The target is a PqqD family protein from Streptomyces, and the binder is a nanobody; residues are numbered sequentially along each chain, not by an antibody scheme.

Target sequence: MRVLPGRGVTATVLENGELLLSKAGGDTYKFAPHTAALWIALRQHDGDPAEAANALAELWNAECVLIRAELEMWVDELRAAELCRVEG

Starting nanobody, the first working design: QVQLQESGGGLVQAGGSLRLSCAASERTYRILIMGWFRQGPGKEREFAAAIIIKGGKTYYADSVKGRFTISRDNDKNTVYLQMNSLKPDDTAVYYCAAIIEVGSYDYDEENAYTYWGQGTQVTVSS

The predicted pose of the binder on its target:
């Protein structure tokens, strides 16, 4: 399973740590730094949610089961908004 | 604010069954995990079961594994605890709870849960 940016979606991480996801010719979505870190971890791990969650568990000293649950729920929200696509 | 409301408690004979329900009153929060905890007379509140809302993976305390089943309906606002083969030791107040944020406590620890119901009494007679 690979989580990839949606077609025509531009991602920008701001200096304050927030994430902007912009659809081509459409809306822009802003996410707090905690949520931005989910996106960054996915990009750093080839869109693999399991590897992204493992990395964040170590970084945050947090339970991987909870991070995996949050990450997968957020991916569903992104898919519904066509901000990401899922392969595999 | 998420308000959780349990129902389905009552008196049942040993070997019997009950089904508990937990309804969430608000949809404005993302709920990651719903869990059931129970507190028997003179005991500490203990974990019984949990379900991850996305994907439906379930976890159970050893004391209830094989007898209790946690589930949710397709609209994802209500969680159930089917309790079979009930024993007097299952007598407790059963609490529904919700995890909404990632932290250092896991699904089987009370401190992971932000919102709690008021509890429903289950009494299993001999």
């Amino acid at each position: 399973m690979r989580v990839l940016p949606g077609r025509g979606v531009t991602a920008t991480v701001l200096e304050n740590g927030e994430l902007l996801l912009s659809k081509a010719g459409g809306d822009t979505y802003k996410f707090a730094p905690h949520t931005a870190a989910l996106w960054i971890a996915l990009r750093q791990h080839d869109g693999d949610p399991a590897e992204a969650a493992n990395a964040l568990a170590e970084l945050w000293n947090a339970e991987c089961v909870l991070i995996r649950a949050e990450l997968e729920m957020w991916v569903d929200e992104l898919r519904a908004a066509e901000l990401c696509r899922v392969e595999g | 604010q998420v308000q959780l409301q349990e129902s389905g408690g009552g008196l049942v004979q040993a070997g019997g069954s009950l089904r508990l329900s937990c309804a969430a009153s608000e949809r404005t929060y993302r709920i990651l995990i719903m869990g059931w905890f129970r507190q028997g007379p003179g005991k500490e509140r203990e974990f019984a079961a949990a379900i991850i809302i996305k994907g439906g993976k379930t976890y159970y305390a050893d004391s209830v594994k094989g007898r209790f089943t946690i589930s949710r309906d397709n609209d994802k606002n209500t969680v159930y605890l089917q309790m079979n083969s009930l024993k007097p030791d299952d007598t407790a107040v059963y609490y529904c709870a919700a995890i909404i944020e990632v932290g250092s406590y896991d699904y089987d620890e009370e401190n992971a849960y932000t919102y709690w119901g008021q509890g429903t009494q289950v009494t299993v007679s001999s």

Every structure and every change in binding described here is the output of a computational model; none of it has been observed in an experiment.

Binding-wise, the R30Y, L32N variant is predicted to be badly impaired. Both residues sit in the binder's first loop, CDR1. In the working design, R30 forms salt bridges with the target's E70 and E77 and lies against its M73, while L32 rests on the target's A69 and E70. With Y30 and N32 in place, the model no longer settles on a reliable placement, so there are no new contacts to read. A likely factor is lost charge pairing: tyrosine has no positive charge to offer two acidic residues. N32 also swaps a greasy side chain for a polar one, and the pair can't be separated. The working design keeps R30 and L32.

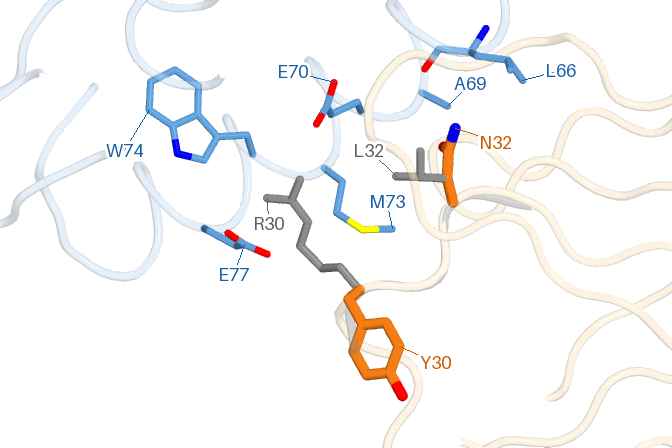
R30Y and L32N in close-up, with the old side chains gray, the new ones orange and target residues including A69, E70, M73 and E77 blue; the variant is laid onto the earlier design's pose. In every panel, a dashed line is a polar contact in that particular model; the description keeps to bonds found in a majority of the models.

Quick pass on K54R, D106E: the pair is predicted to hurt binding severely. K54, in CDR2, makes a salt bridge to the target's D76 and also touches E72 and M73. D106, in CDR3, lies against the target's E63, an uncomfortable pairing of two negative charges. Arginine keeps the positive charge at 54, and glutamate keeps the negative one at 106, only on a longer side chain. Neither is a drastic change on paper, yet the model loses its grip on how the two proteins fit together. The contacts don't explain why, and the result can't be pinned on either substitution. K54 and D106 stay.

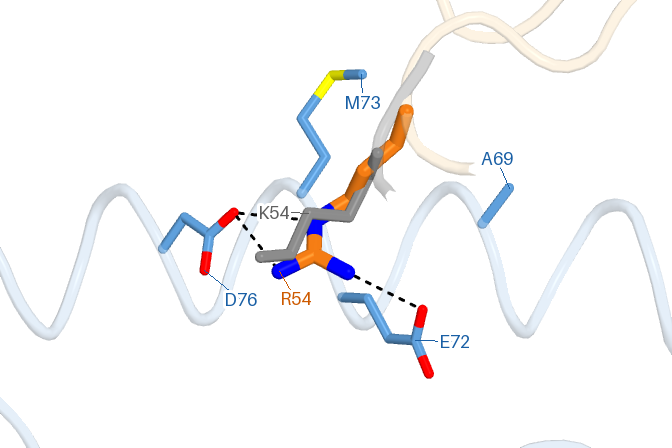
K54R in close-up, with the target's A69, E72, M73 and D76.

According to the structural model, I31P, G103L sharply decreases binding to the target. I31 is a CDR1 residue that only just reaches the target's M73. G103, in CDR3, contributes through its backbone, which hydrogen-bonds to the backbone of the target's E63. The variant has no dependable pose, so the fate of that bond is unknown. Both substitutions could disturb loop shape: proline restricts the backbone, and leucine puts a bulky side chain where glycine has none. That is an inference, and it doesn't say which one matters more. The working design is unchanged.

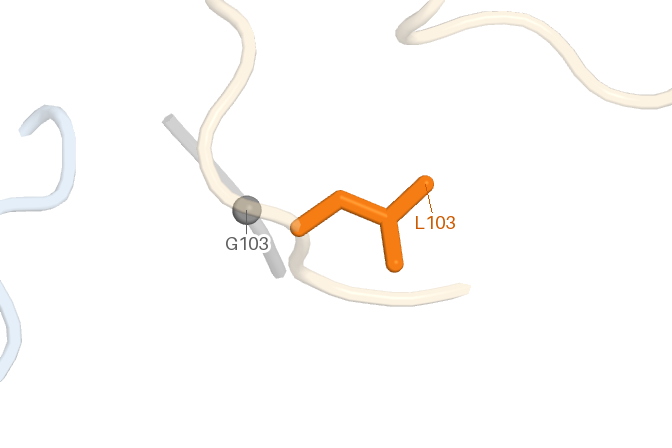
G103L in close-up; no target residue lies close enough to be drawn.

The K54S, V102L variant shows much poorer binding in the prediction. K54 again starts with its salt bridge to the target's D76 and its contacts with E72 and M73. V102, in CDR3, sits against the target's L66, I67 and E70. Serine is short and uncharged, so it can't replace the lysine's charge pairing, which probably counts against it. V102L is a milder swap, one greasy side chain for a larger one, but no trustworthy arrangement emerges to show how it sits. K54 and V102 remain.

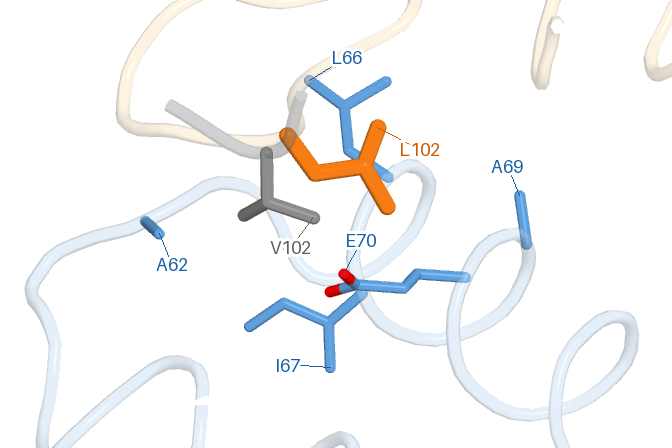
V102L in close-up, laid onto the earlier design's pose, with the target's L66, I67 and E70 among the residues shown.

Binding-wise, the L32M, Y105I variant is predicted to be heavily impaired. L32 packs against the target's A69 and E70 from CDR1. Y105, in CDR3, has only marginal contact with the target's E63 and L66 at this stage. Methionine is still nonpolar, so the change at 32 is one of shape and flexibility; isoleucine removes both the ring and the hydroxyl at 105. The modelled complex becomes too uncertain to interpret, and the modest starting contacts don't account for so large a drop. Neither substitution is kept.

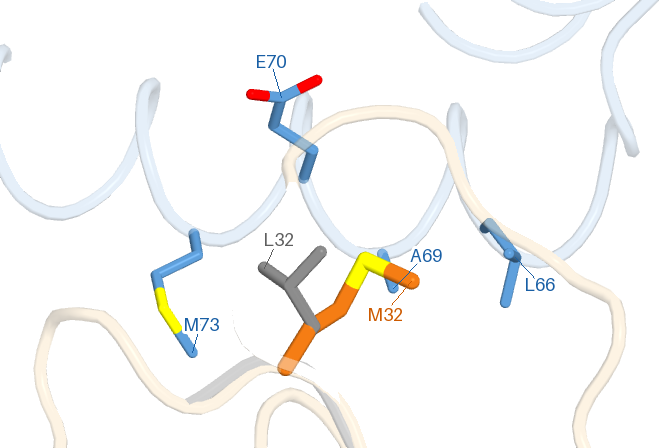
L32M in close-up, laid onto the earlier design's pose, with the target's L66, A69, E70 and M73.

Quick pass on G55A, V102F: the pair is predicted to help binding. G55, in CDR2, has no steady contact with the target, and A55 gains only a light touch on the target's V65 and A69. The change at 102 is more visible. V102 had rested on L66, I67 and E70; F102 lies against the target's T35, E70 and W74, and its backbone hydrogen-bonds to E70. The larger aromatic side chain plausibly covers more of the helical surface. The whole pose shifts as well: I52 now packs on the target's V65 and L66, while I53 leaves M73 and the backbone bond between G103 and E63 disappears. Credit therefore belongs to the pair. A55 and F102 are carried forward into the new working design.

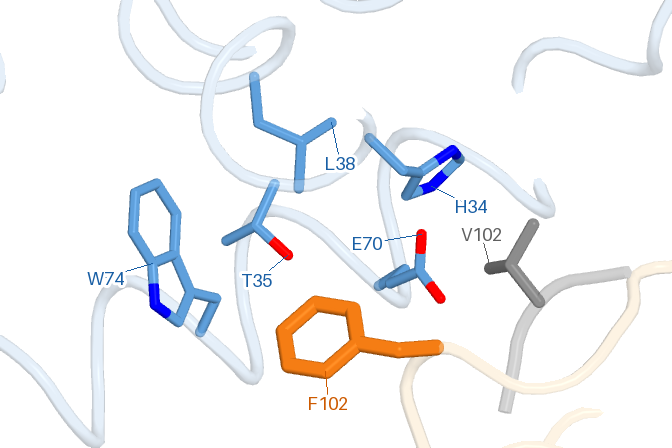
V102F in close-up, with the old binder laid onto the new pose and the target's T35, E70 and W74 among the residues shown.

According to the structural model, I31L, E101D decreases binding to the target. Residue 31 changes little, since isoleucine and leucine both just graze the target's M73. E101, in CDR3, packs on M73 and its side chain hydrogen-bonds to the backbone of W74, although it also sits near the like-charged E77. D101 has no steady contact at all. Aspartate's shorter side chain may simply fail to reach. Nearby, F102 gains M73 but gives up T35 and its backbone bond to E70, while G103 picks up a backbone bond to E70. The working design keeps I31 and E101.

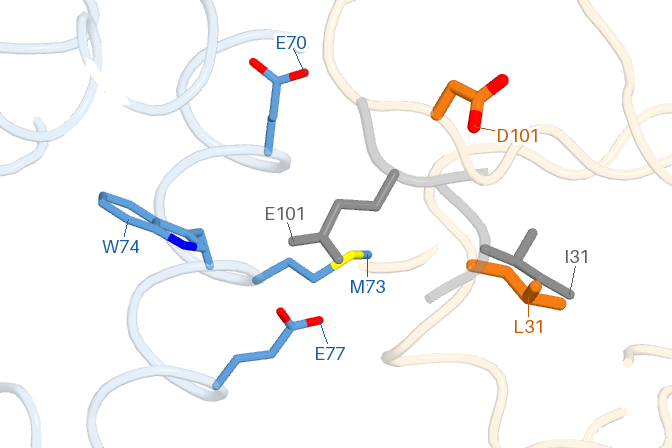
I31L and E101D in close-up, with the target's E70, M73, W74 and E77.

The A55R, F102L variant shows far poorer binding by prediction. A55 lightly touches the target's V65 and A69, and F102 holds its place against T35, E70 and W74. Arginine brings a long, charged side chain to a spot beside two small nonpolar residues, which may be hard to accommodate. Leucine at 102 stays greasy but gives up the aromatic ring. The model finds no convincing fit for the combination, so the damage can't be divided between them. A55 and F102 stay.

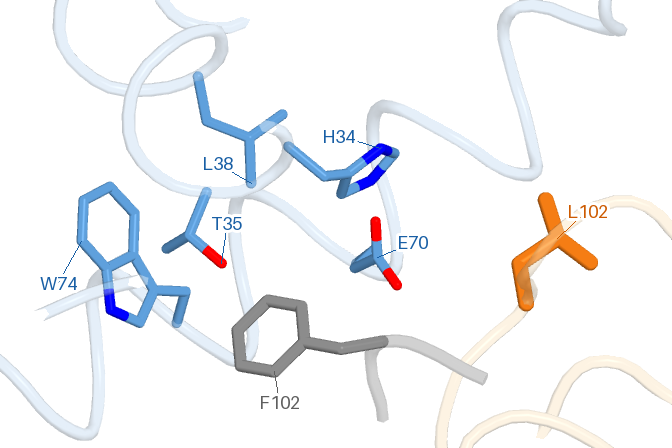
F102L in close-up, laid onto the earlier design's pose, with the target's T35, E70 and W74 among the residues shown.

Binding-wise, the K54D, Y105F variant is expected to be severely impaired. K54 has its salt bridge to the target's D76 and contacts with A69, E72 and M73. Since the pose shifted, Y105 has become a central residue: it hydrogen-bonds to the target's H34 and E70 and packs among H34, W60, A62, L66, I67 and E70. K54D reverses the charge, placing a negative side chain near acidic E72 and D76, so repulsion is a reasonable suspect. Y105F keeps the ring but lacks the hydroxyl, so it loses hydrogen-bonding ability too. With the pose unresolved, neither effect can be isolated. K54 and Y105 are retained.

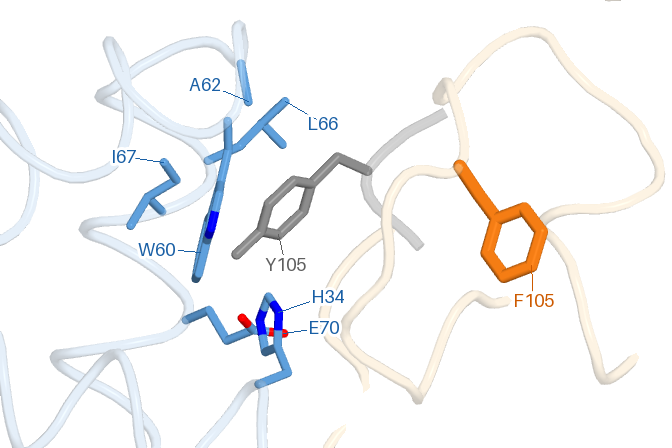
Y105F in close-up, laid onto the earlier design's pose, with the target's H34, W60, L66, I67 and E70 among the residues shown.

Quick pass on F102L, Y105P: the pair is predicted to hurt binding greatly. F102 starts against the target's T35, E70 and W74, and Y105 starts in its hydrogen-bonded pocket around H34 and E70. Leucine removes one aromatic ring and proline removes the other, along with the tyrosine's hydroxyl. Losing so much side-chain contact in the same loop may be the problem, though the prediction offers no stable complex in which to check. The working design still carries F102 and Y105.

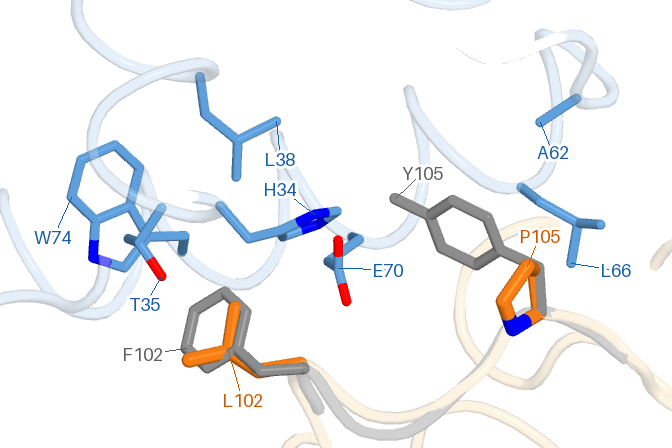
F102L and Y105P in close-up, laid onto the earlier design's pose, with the target's H34, T35, L66, E70 and W74 among the residues shown.

According to the structural model, K54S, Y105A greatly decreases binding to the target. At 54, the serine again lacks the charge that pairs with the target's D76. At 105, alanine is a small stub in place of a ring that reaches H34, W60, A62, L66, I67 and E70 and hydrogen-bonds to two of them. Both substitutions remove side-chain contacts, a plausible reason for the fall, but the binding mode is too poorly defined to apportion it. K54 and Y105 stay.

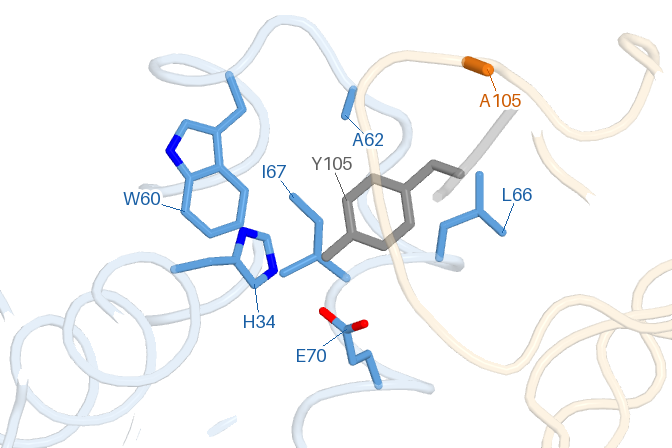
Y105A in close-up, laid onto the earlier design's pose, with the target's H34, W60, A62, L66, I67 and E70.

The K54R, I100V variant shows better binding in the prediction. R54 preserves the salt bridge to the target's D76 and the packing on A69 and E72, though contact with M73 drops away. Residue 100, in CDR3, has no steady target contact as isoleucine or as valine. Next to it, G103 gains backbone hydrogen bonds to the target's H34 and E70, while E101 loses its contacts with M73 and W74 and moves away from E77. Arginine suits this acidic patch by keeping the positive charge. K54R fared badly earlier alongside D106E in a different pose, so the gain can't be assigned to it alone. R54 and V100 join A55 and F102 in the working design.

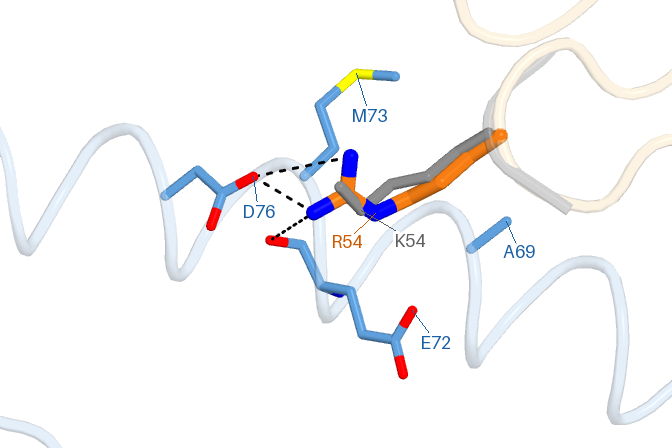
K54R in close-up, with the target's A69, E72, M73 and D76.

Binding-wise, the L32Q, K57N variant is predicted to be much impaired. L32 still packs on the target's A69 and E70. K57, in CDR2, has only slight contact with E63 and V65. Glutamine puts a polar group where a greasy side chain met A69, a poor trade if that contact matters. Asparagine removes a positive charge near E63. No firm pose is available to show which change does the harm. L32 and K57 remain.

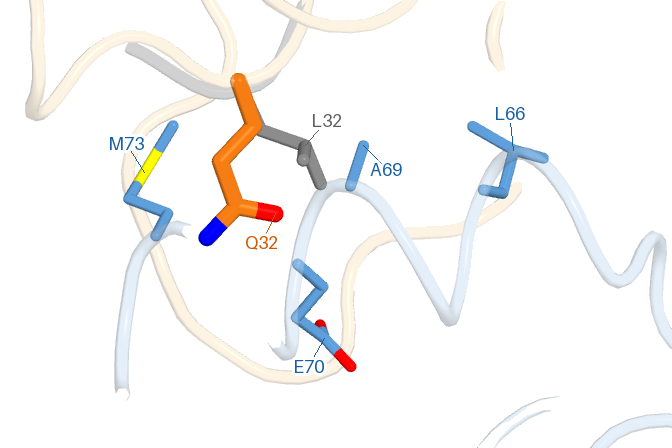
L32Q in close-up, laid onto the earlier design's pose, with the target's L66, A69, E70 and M73.

Quick pass on I52L, Y105L: the pair is predicted to hurt binding badly. I52, in CDR2, packs on the target's V65 and L66, and leucine is a close relative of the same size. Y105 hydrogen-bonds to H34 and E70 and packs on H34, A62, L66, I67 and E70. Leucine there is still nonpolar but can't make the side-chain hydrogen bonds, which may be the costlier loss. The model gives no settled interface to confirm it. I52 and Y105 are kept.

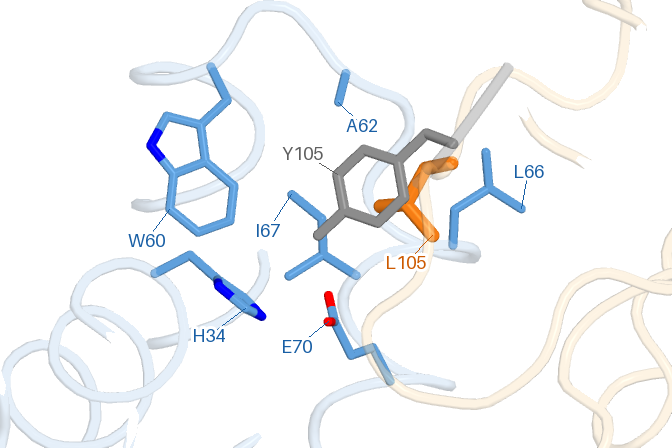
Y105L in close-up, with the target's H34, W60, A62, L66, I67 and E70.

According to the structural model, F102Y, Y105P strongly decreases binding to the target. In the current pose, F102 packs on the target's E70, M73 and W74. Tyrosine keeps the ring at 102 and adds a hydroxyl, while proline at 105 strips away the ring and hydroxyl that serve H34 and E70. The loss at 105 is the more obvious liability, but the fit is again unresolved and the effect of F102Y by itself is unknown. The working design is unaltered.

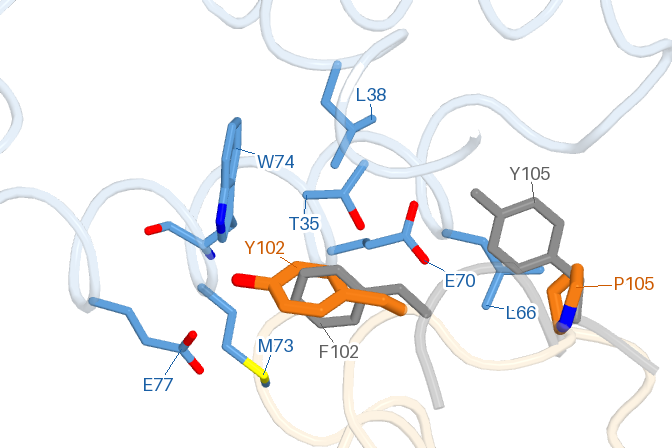
F102Y and Y105P in close-up, laid onto the earlier design's pose, with the target's L66, E70, M73 and W74 among the residues shown.

The Y59F, Y105Q variant shows drastically poorer binding in the prediction. Y59, in CDR2, hydrogen-bonds to the target's E63 and packs on it; phenylalanine can't supply that side-chain bond. At 105, glutamine can still hydrogen-bond but has no aromatic ring to lie among H34, A62, L66 and I67. Either loss could contribute, and without a dependable pose they can't be ranked. Y59 and Y105 stay.

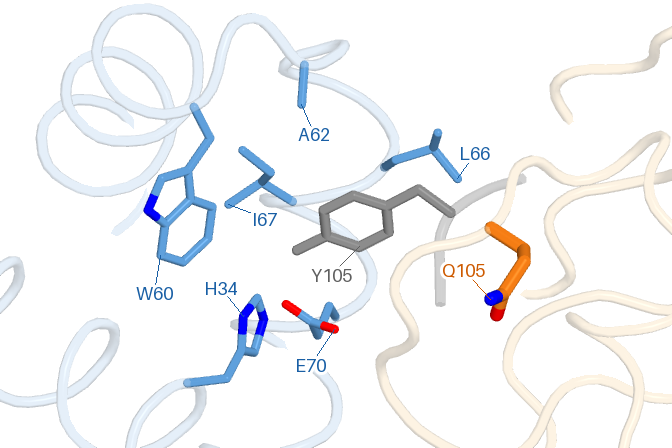
Y105Q in close-up, laid onto the earlier design's pose, with the target's H34, W60, A62, L66, I67 and E70.

Binding-wise, the F102P, G103N variant is predicted to be essentially unchanged. P102 keeps its packing on the target's E70 but loses M73 and W74. N103 has no steady contact, so the backbone hydrogen bonds from G103 to H34 and E70 are gone. Y105, meanwhile, adds packing on W60, which may offset part of the loss. Since the variant is no better, the working design retains F102 and G103.

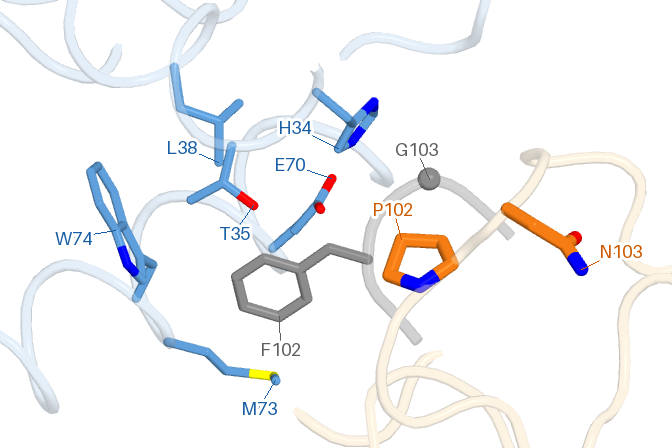
F102P and G103N in close-up, with the target's H34, E70, M73 and W74 among the residues shown.

The best design overall is therefore the starting nanobody with G55A, V102F, K54R and I100V, predicted to bind far better than the start, with moderate confidence in its modelled interface.

Final sequence: QVQLQESGGGLVQAGGSLRLSCAASERTYRILIMGWFRQGPGKEREFAAAIIIRAGKTYYADSVKGRFTISRDNDKNTVYLQMNSLKPDDTAVYYCAAIVEFGSYDYDEENAYTYWGQGTQVTVSS

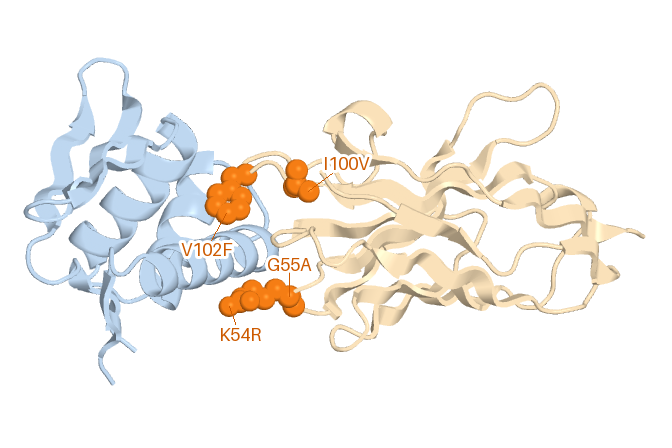
The whole final complex, with the target pale blue, the binder pale orange and the side chains that differ from the start shown as orange spheres.

Taken together, the predictions favor a binder that pairs a greasy, aromatic CDR3 with positive charge toward the target's acidic helix. Y105 is the centerpiece: it packs on the target's H34, A62, L66, I67 and E70 and hydrogen-bonds to H34 and E70. Phenylalanine, leucine, isoleucine, alanine, proline and glutamine all appear there in much weaker variants. Each came with a second substitution, so the evidence is consistent, not conclusive, but keeping both ring and hydroxyl is the safer choice.

Position 54 wants a positive charge facing D76. Arginine is in the final design, while serine and aspartate appear only in poor pairs. R30 offers a second positive charge, toward E77, and is best left alone. At 32, a leucine against A69 and E70 is favored; asparagine, glutamine and even methionine accompany large losses, again never tested singly. I52 covers V65 and L66, and Y59 bonds to E63, so both are sensible to keep.

Position 102 is subtler. Phenylalanine arrives with an improvement and leucine turns up only in failing pairs, yet proline alongside G103N costs almost nothing, so an aromatic there looks useful but not indispensable. Likewise, the backbone bonds from G103 seem replaceable in that setting. What to avoid is clearer: negative charge facing E72 and D76, polar replacements at 32, and any trimming of Y105.